How substitutions shape a minibinder for a Roseiflexus kinase

The target is a putative anti-sigma regulatory factor and serine/threonine protein kinase from Roseiflexus, possibly one domain of it: MLIEAYVATQTIDEGLDALHDMIDRFWDDAARIDRLPSDRWRHLFTMALAEVAANGLRHAYPPDAAERPLRVRLRLFPDRIEALLIDQGVPYQPIASAPHALDDETDIALLPEGGYGLFIARSALESLRYRRTRSGYNCWKLVKKI

The starting design is a minibinder of 65 residues: MSKKEAKRRKYLKWRLKFLKAVKEDLQEKLDALEAAGRDKKKQRQLRILIAQVDMAIAKTKAALA

A model of the two together, with the target as the first chain:
């Protein structure tokens, strides 16, 4: 592990701003040790992370929740970056309309837009994994190879 | 423009850039499989995913309009 960064927030507005600020500092640190990935690589990773964070914040907490705790940790390794997102919301429930619900005769134009958001984020990553802890935390792990 | 609207537009512009980059990567994978004549089931899955990305791009552009 070469670099680590962390942020913890309580609200959606605070969470997204603080996440982007932490990511900017993380890139500054990577640049200082001559380990900054390309602009395109960083954009793909940052936005995949933001999509996962936004998906969790939108779906893990009630629509009127005043607080939506979110913790994010980034770690730079020589060959990859790892992100861990932790929220305290309800368990993630995979949609029954995941890829196996698509068949050869499905009209692509009629598919629900929101049903593939995590799939799109995953396509920018080497892995996107989810785990629910016994303590009641949702844990999302993202890995992107350099 | 309010601080909230400025943040929303910044996020949408970043999301649009991301979706375009994802589409480029998916298209490159599809092109390679087509050229190799391999894995026709994966080719179909990639075409479906690219169509979903195109719909997300269009929706994001509309939200910025």
């Amino acid at each position: 592990m070469l670099i680590e960064a962390y942020v913890a927030t309580q609200t959606i507005d605070e969470g997204l701003d603080a996440l982007h600020d932490m990511i900017d500092r993380f890139w500054d640190d990577a640049a200082r040790i001559d380990r900054l990935p390309s602009d395109r690589w960083r954009h793909l990773f940052t936005m995949a992370l933001a999509e996962v964070a936004a998906n969790g914040l939108r779906h893990a907490y009630p629509p009127d929740a005043a607080e939506r705790p979110l913790r994010v940790r980034l770690r730079l390794f020589p060959d990859r970056i790892e992100a861990l997102l932790i929220d305290q919301g309800v368990p993630y429930q995979p949609i029954a309309s995941a890829p196996h619900a698509l068949d050869d005769e499905t009209d692509i134009a009629l598919l629900p837009e929101g049903g593939y958001g995590l799939f799109i984020a995953r396509s920018a990553l080497e892995s996107l994994r989810y785990r629910r802890t016994r303590s009641g935390y949702n844990c999302w792990k993202l890995v992107k190879k350099i | 423009m309010s601080k909230k609207e400025a943040k929303r537009r910044k996020y949408l512009k970043w999301r649009l850039k991301f979706l375009k980059a994802v589409k480029e990567d998916l298209q490159e994978k599809l092109d390679a499989l087509e050229a190799a004549g391999r894995d026709k089931k994966k080719q179909r899955q990639l075409r479906i995913l690219i169509a979903q990305v195109d719909m997300a791009i269009a929706k994001t552009k509309a939200a910025l309009a």

The binder meets the target with two helices. The first lies across a hydrophobic patch formed by target Leu44, Met47, Ala48 and Ile120, bordered by target Arg40 and His43. The second reaches toward target Leu102 and the loop residues Asp104 and Tyr116.

All structures and outcomes here are computed predictions, not measurements. Each variant makes substitutions in the current lead, the best binder design so far.

Aspartate 25, on the binder's first helix, forms a salt bridge with target Arg40. How does changing it to glutamate rate for binding? Harmful, the prediction says. No reliable bound structure emerges, but since the charge is unchanged, the extra length may be the problem.

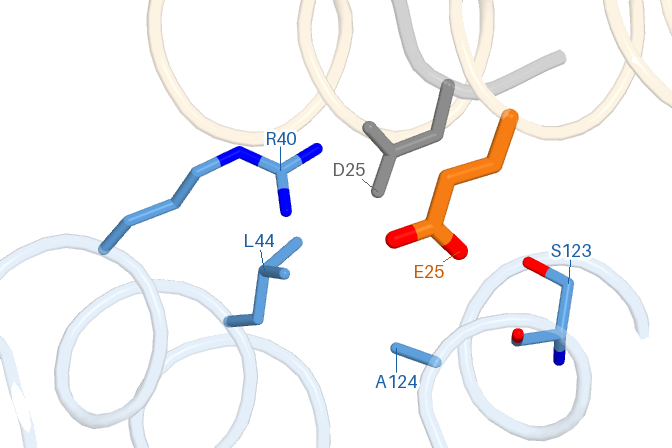
Aspartate 25 to glutamate near target Arg40 and Leu44, with the old side chain gray, the new one orange and target residues blue. Dashes in these pictures mark polar contacts in a single prediction; the text follows the consensus of the predictions, so the two can differ.

The next variant pairs tyrosine 11 to glutamate with arginine 44 to alanine. The tyrosine grazes target Met47 and Glu51, while the arginine hydrogen bonds to the backbone of target Asp103 and rests against Asp104. Where does the pair rank? Below the current lead in predicted binding, with its placement uncertain. Repulsion from target Glu51 or loss of the loop contacts could be responsible.

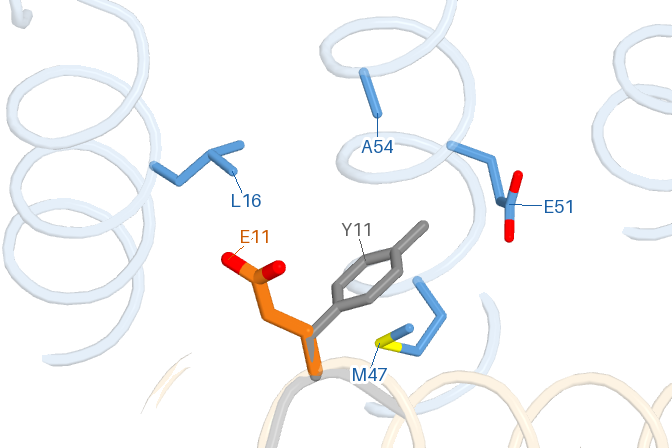
Tyrosine 11 to glutamate, laid onto the earlier pose near target Met47 and Glu51.

Binder valine 22 sits against target Ile120. Would leucine here bind more weakly or more strongly? More weakly, by prediction. Its contacts cannot be assigned with confidence, though the space may suit the smaller valine.

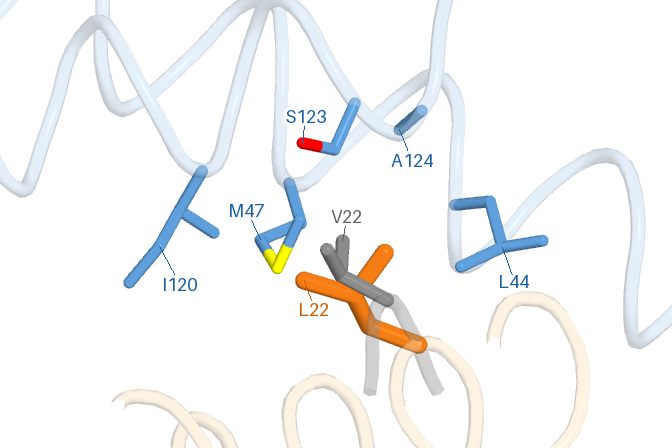
Valine 22 to leucine among target Leu44, Ile120 and Ala124.

Lysine 17, on the binder's first helix, lies against target His43. Does changing it to threonine leave binding intact? No, predicted binding suffers, and the complex is poorly defined. A short side chain branched near the backbone may serve both contact and helix less well.

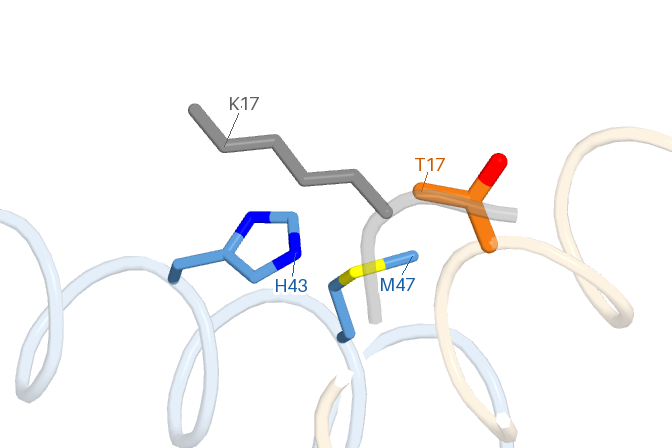
Lysine 17 to threonine near target His43 and Met47.

Lysine 17 to serine puts a small, unbranched polar residue beside target His43. Does the binder become less sticky? Yes, it is predicted to. There is no dependable structure to inspect, but branching alone cannot explain both results.

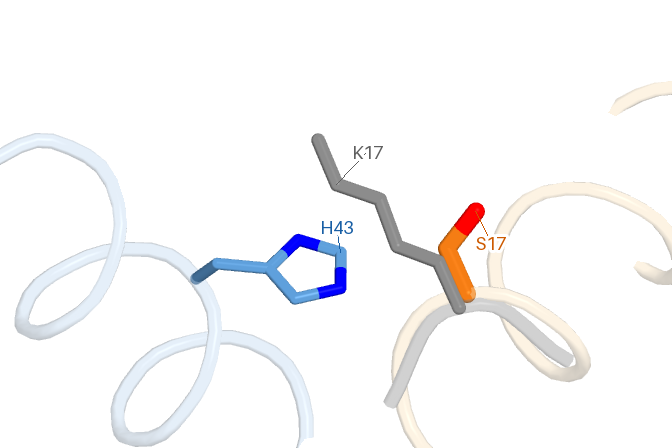
Lysine 17 to serine beside target His43.

Lysine 17 to alanine trims the side chain touching target His43 to a methyl group. How does this rate? Harmful to predicted binding, again without a settled pose. Alanine favors helices, so the shared problem is probably the loss of lysine's reach or charge.

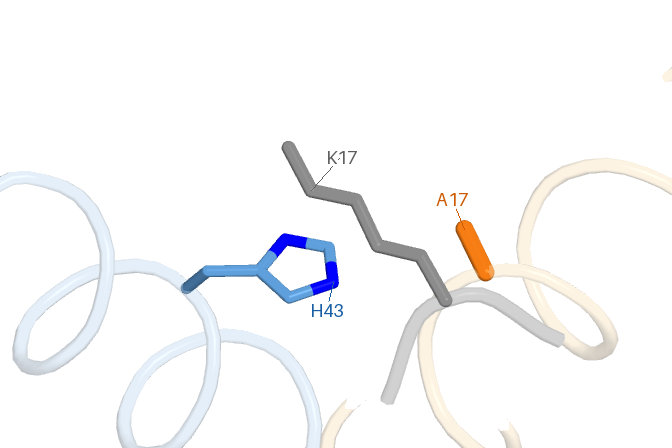
Lysine 17 to alanine beside target His43.

Binder glutamate 24 forms a salt bridge with target Arg40. Where does a variant with leucine here rank? Below the current lead in computed binding. Its position on the target is unclear, but leucine cannot pair with a charge, which plausibly explains the drop.

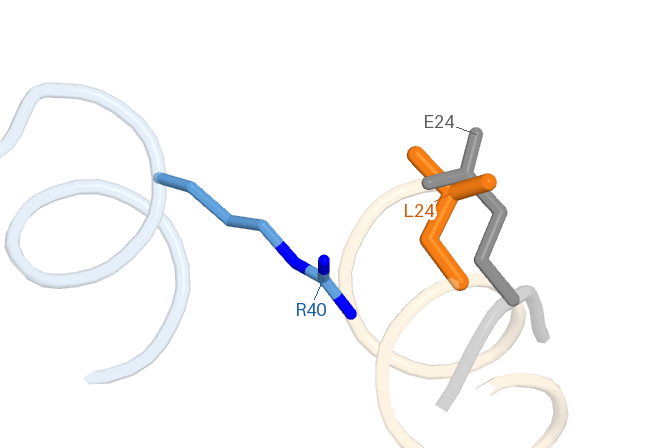
Glutamate 24 to leucine beside target Arg40.

Binder alanine 21 touches target Leu44 and makes a backbone hydrogen bond with target Arg40. Would alanine 21 to leucine weaken binding or strengthen it? Predicted binding is far stronger, and this variant becomes the current lead. The leucine nestles against target Arg40, His43 and Leu44, probably covering surface that alanine cannot reach. The binder also shifts, and its Lys59 gives up a salt bridge with target Glu113.

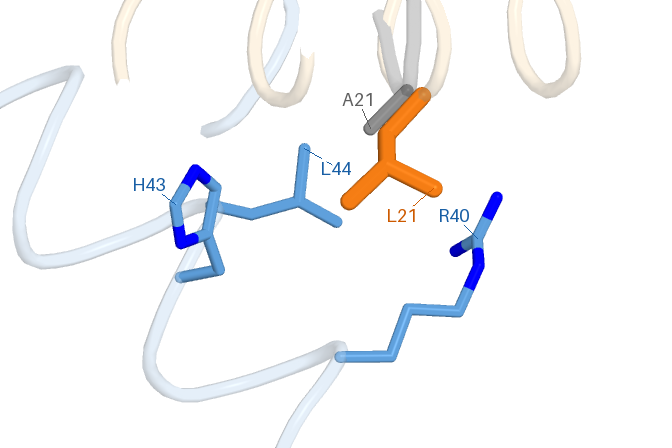
Alanine 21 to leucine among target Arg40, His43 and Leu44.

Leucine 21 to glutamine puts a polar group where the leucine meets target Arg40, His43 and Leu44. Is binding preserved? No, it is predicted to weaken. Glutamine keeps only Arg40, through packing and a backbone hydrogen bond. Gains elsewhere, including binder Trp14 against target Thr46, apparently do not replace the hydrophobic contact.

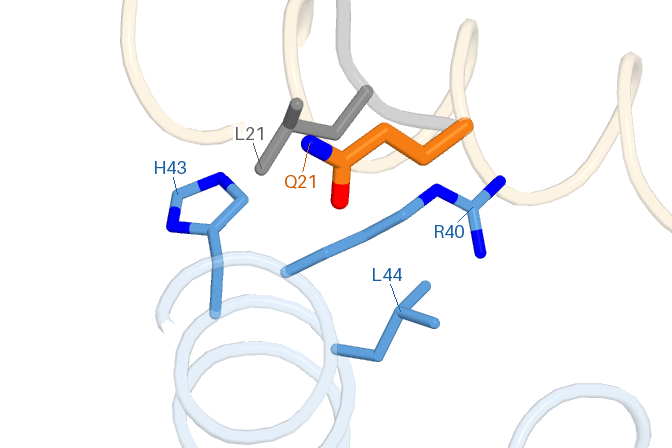
Leucine 21 to glutamine among target Arg40, His43 and Leu44.

In the current lead, lysine 17 forms a salt bridge with target Asp39 as well as touching His43. Does histidine in its place make the binder less sticky? Yes, far less in the prediction. Contact with target His43 survives and binder Lys59 regains target Glu113, but the Asp39 bridge disappears. Histidine is shorter and mostly uncharged, which again suggests a need for a long, positive side chain.

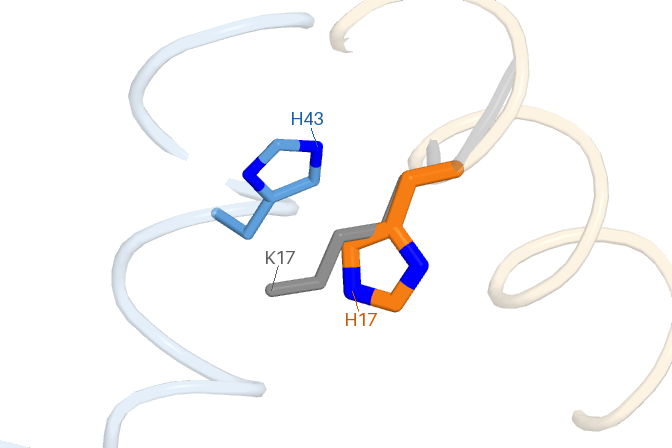
Lysine 17 to histidine beside target His43, with the old binder laid onto the new pose.

Arginine 15, on the binder's first helix, pairs with target Glu51. How does arginine 15 to lysine rate? About neutral for predicted binding, so the current lead stays. Lysine loses the salt bridge and only brushes target Met47, suggesting that this bridge contributes little.

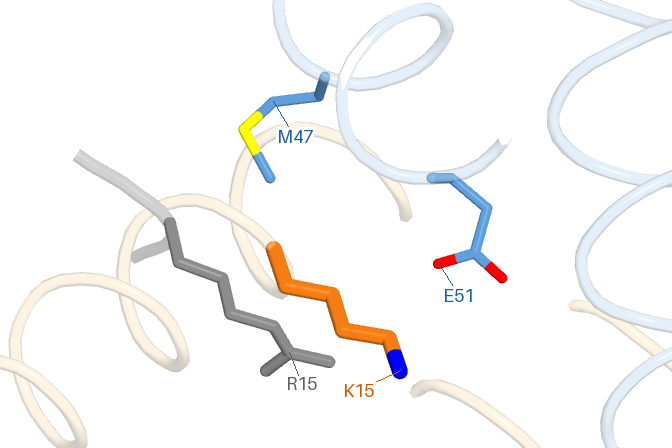
Arginine 15 to lysine near target Met47 and Glu51.

Binder leucine 26 makes only glancing contact with target Ser123. Where does a phenylalanine variant rank? Far below the current lead in predicted binding, with no trustworthy bound arrangement. That faint contact does not explain so large a loss, though the ring might crowd the target or disturb the binder's own fold.

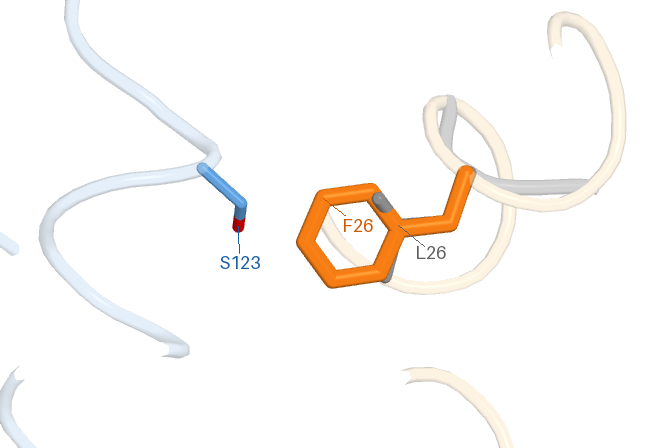
Leucine 26 to phenylalanine, laid onto the earlier pose beside target Ser123.

Lysine 7 to glycine and arginine 15 to proline replace residues that form salt bridges with target Asp17 and Glu51, respectively. Is the combination weaker or stronger? Binding is predicted to be far weaker, and the binder cannot be placed reliably. Both new residues tend to destabilize helices, so the first helix may be compromised, but their effects cannot be separated.

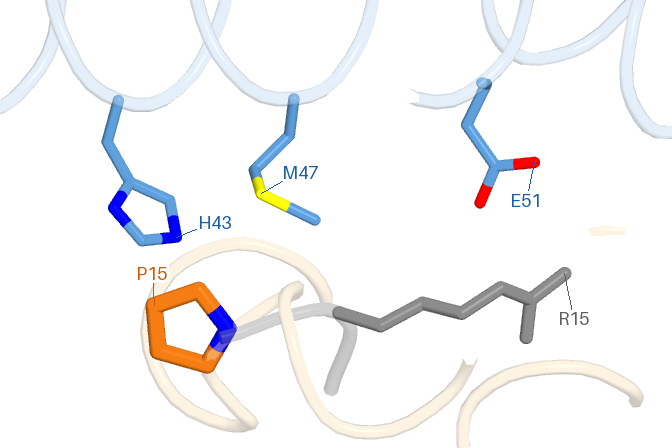
Arginine 15 to proline, laid onto the earlier pose near target His43, Met47 and Glu51.

Arginine 15 to tyrosine exchanges the partner of target Glu51 for an aromatic ring. Does binding hold up? Yes, predicted binding improves, making this the current lead. Tyrosine lies against target Met47, and binder Arg44 gains contact with target Asp104. Rings pack well with methionine, which may be worth more here than the salt bridge.

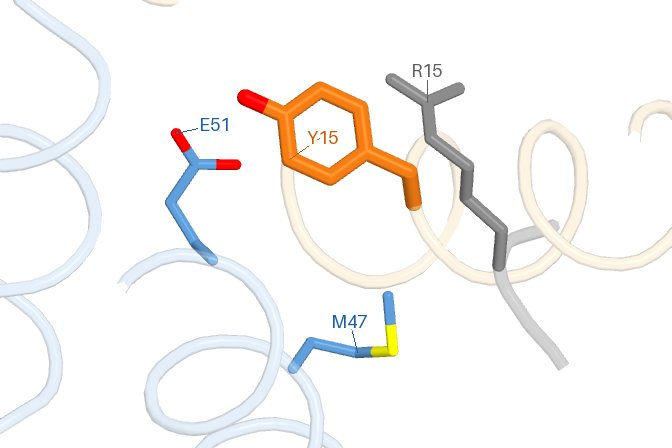
Arginine 15 to tyrosine near target Met47 and Glu51.

Tyrosine 15 to asparagine comes together with glutamine 52 to isoleucine. The tyrosine touches target Met47, while the glutamine, on the second helix, touches target Leu111 and Tyr116. Does the binder become less sticky? No, it is predicted to be stickier, and both substitutions enter the current lead.

Asparagine scarcely reaches target Met47. Isoleucine keeps the glutamine's partners and adds target Phe119 and Ile120, while binder Met55 settles against target Leu111. The broader hydrophobic contact is a plausible reason, although neither substitution is tested alone.

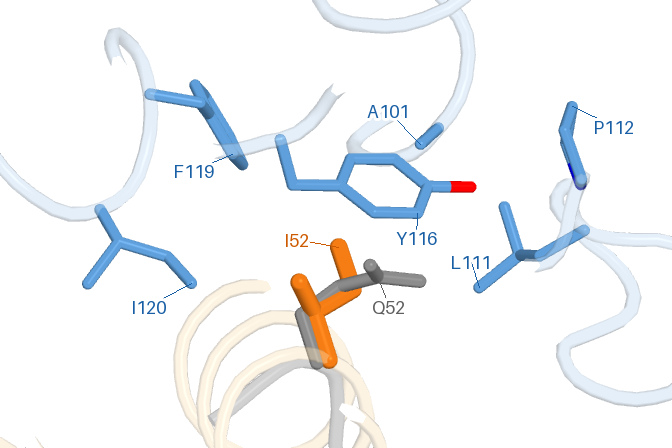
Glutamine 52 to isoleucine among target Leu111, Tyr116, Phe119 and Ile120.

Binder lysine 7 forms a salt bridge with target Asp17, and binder lysine 41 rests against target Asp104. How do lysine 7 to tyrosine and lysine 41 to asparagine rate together? Harmful to modelled binding. Neither replacement keeps a stable contact with the target, so removing positive charge near either aspartate may be costly.

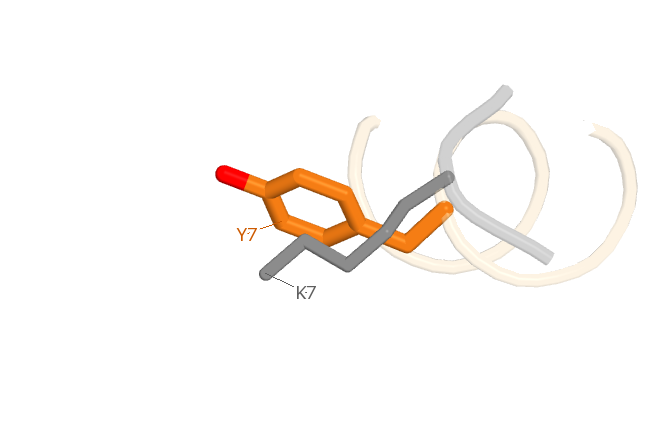
Lysine 7 to tyrosine, with the old binder laid onto the new pose.

Lysine 7 to arginine and valine 22 to isoleucine alter the residues facing target Asp17 and Ile120, respectively. Where does this variant rank? Below the current lead in predicted binding. Arginine bridges to target Asp13 and Asp17, and isoleucine touches target Leu44, Ile120 and Ala124, but binder Phe18 loses its contact with Ala124. Crowding at position 22 would fit the earlier leucine result, though the arginine could also be responsible.

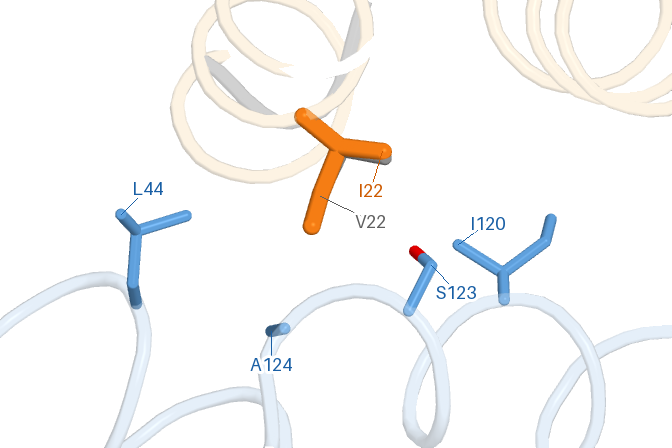
Valine 22 to isoleucine among target Leu44, Ile120 and Ala124.

Binder phenylalanine 18 sits among target Leu44, Met47, Ala48, Ile120 and Ala124. Would valine here bind more weakly or more strongly? Far more weakly, according to the prediction. Valine reaches only target His43 and Met47, and the binder shifts. Its Trp14 loses target Met47 and the hydrogen bond to His43, and its Leu19 leaves target Ile120. New contacts, including a salt bridge from binder Glu28 to target Arg40, do not compensate. The ring probably anchors the helix in the hydrophobic patch.

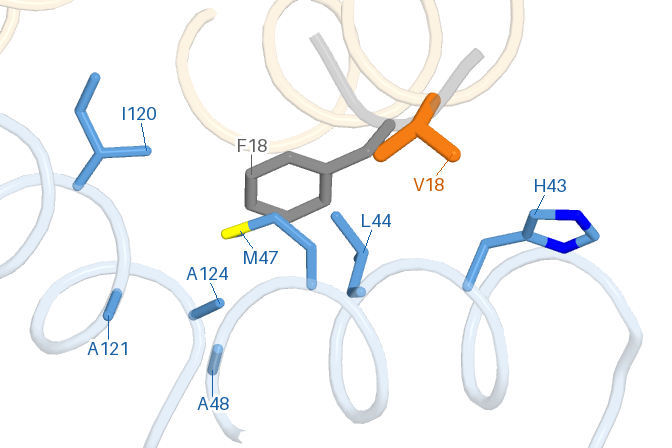
Phenylalanine 18 to valine among target Leu44, Met47, Ala48 and Ile120.

Lysine 41 to arginine is paired with isoleucine 52 to methionine. The lysine touches target Asp104, and the isoleucine touches target Leu111, Tyr116, Phe119 and Ile120. Is the binder less sticky? No, predicted binding is about equal, and the current lead stays. Arginine adds a salt bridge with target Asp104, while methionine contacts only target Leu102 and Tyr116. A gain and a loss may cancel, or both may be neutral.

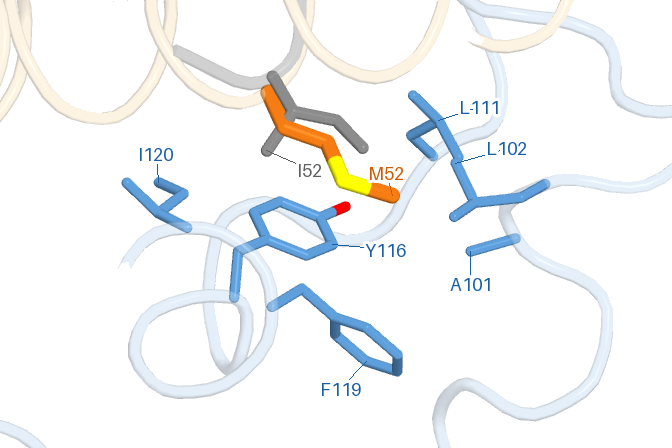
Isoleucine 52 to methionine among target Leu102, Leu111, Tyr116 and Phe119.

The best design overall differs from the start by arginine 15 to asparagine, alanine 21 to leucine and glutamine 52 to isoleucine. It ranks far above the start in predicted binding, and its interface is modelled with confidence.

Its sequence is: MSKKEAKRRKYLKWNLKFLKLVKEDLQEKLDALEAAGRDKKKQRQLRILIAIVDMAIAKTKAALA

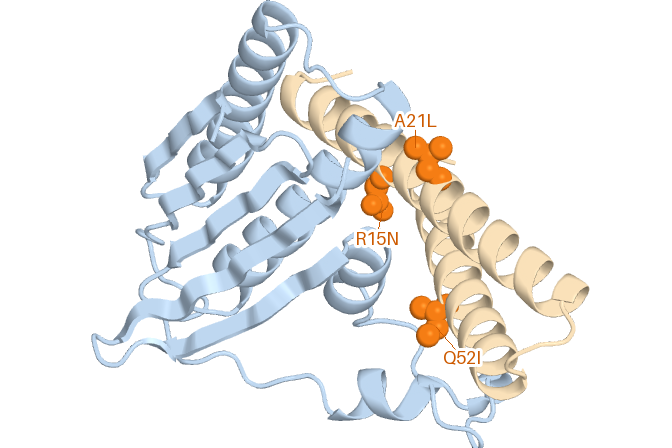
The final complex, with the target pale blue, the binder pale orange and side chains that differ from the start as orange spheres.

The predictions favor a closely fitted hydrophobic center. On the binder's first helix, that means a large ring at 18, leucine at 21 against target Arg40, His43 and Leu44, and a compact valine at 22, with binder Trp14 alongside. On the second helix, a hydrophobic residue at 52 appears to suit the surface around target Tyr116. Binder position 15 is more tolerant and needs no salt bridge.

Around that center, the predictions favor complementary charges: lysine at binder position 17 for target Asp39, binder Glu24 and Asp25 for target Arg40 and, less certainly, positive residues at 7, 41 and 44 facing target Asp17 and the acidic loop around Asp104. They argue against shrinking binder residue 18, making 21 small or polar, enlarging 22 or 26, shortening 17, and probably placing helix breakers in the first helix.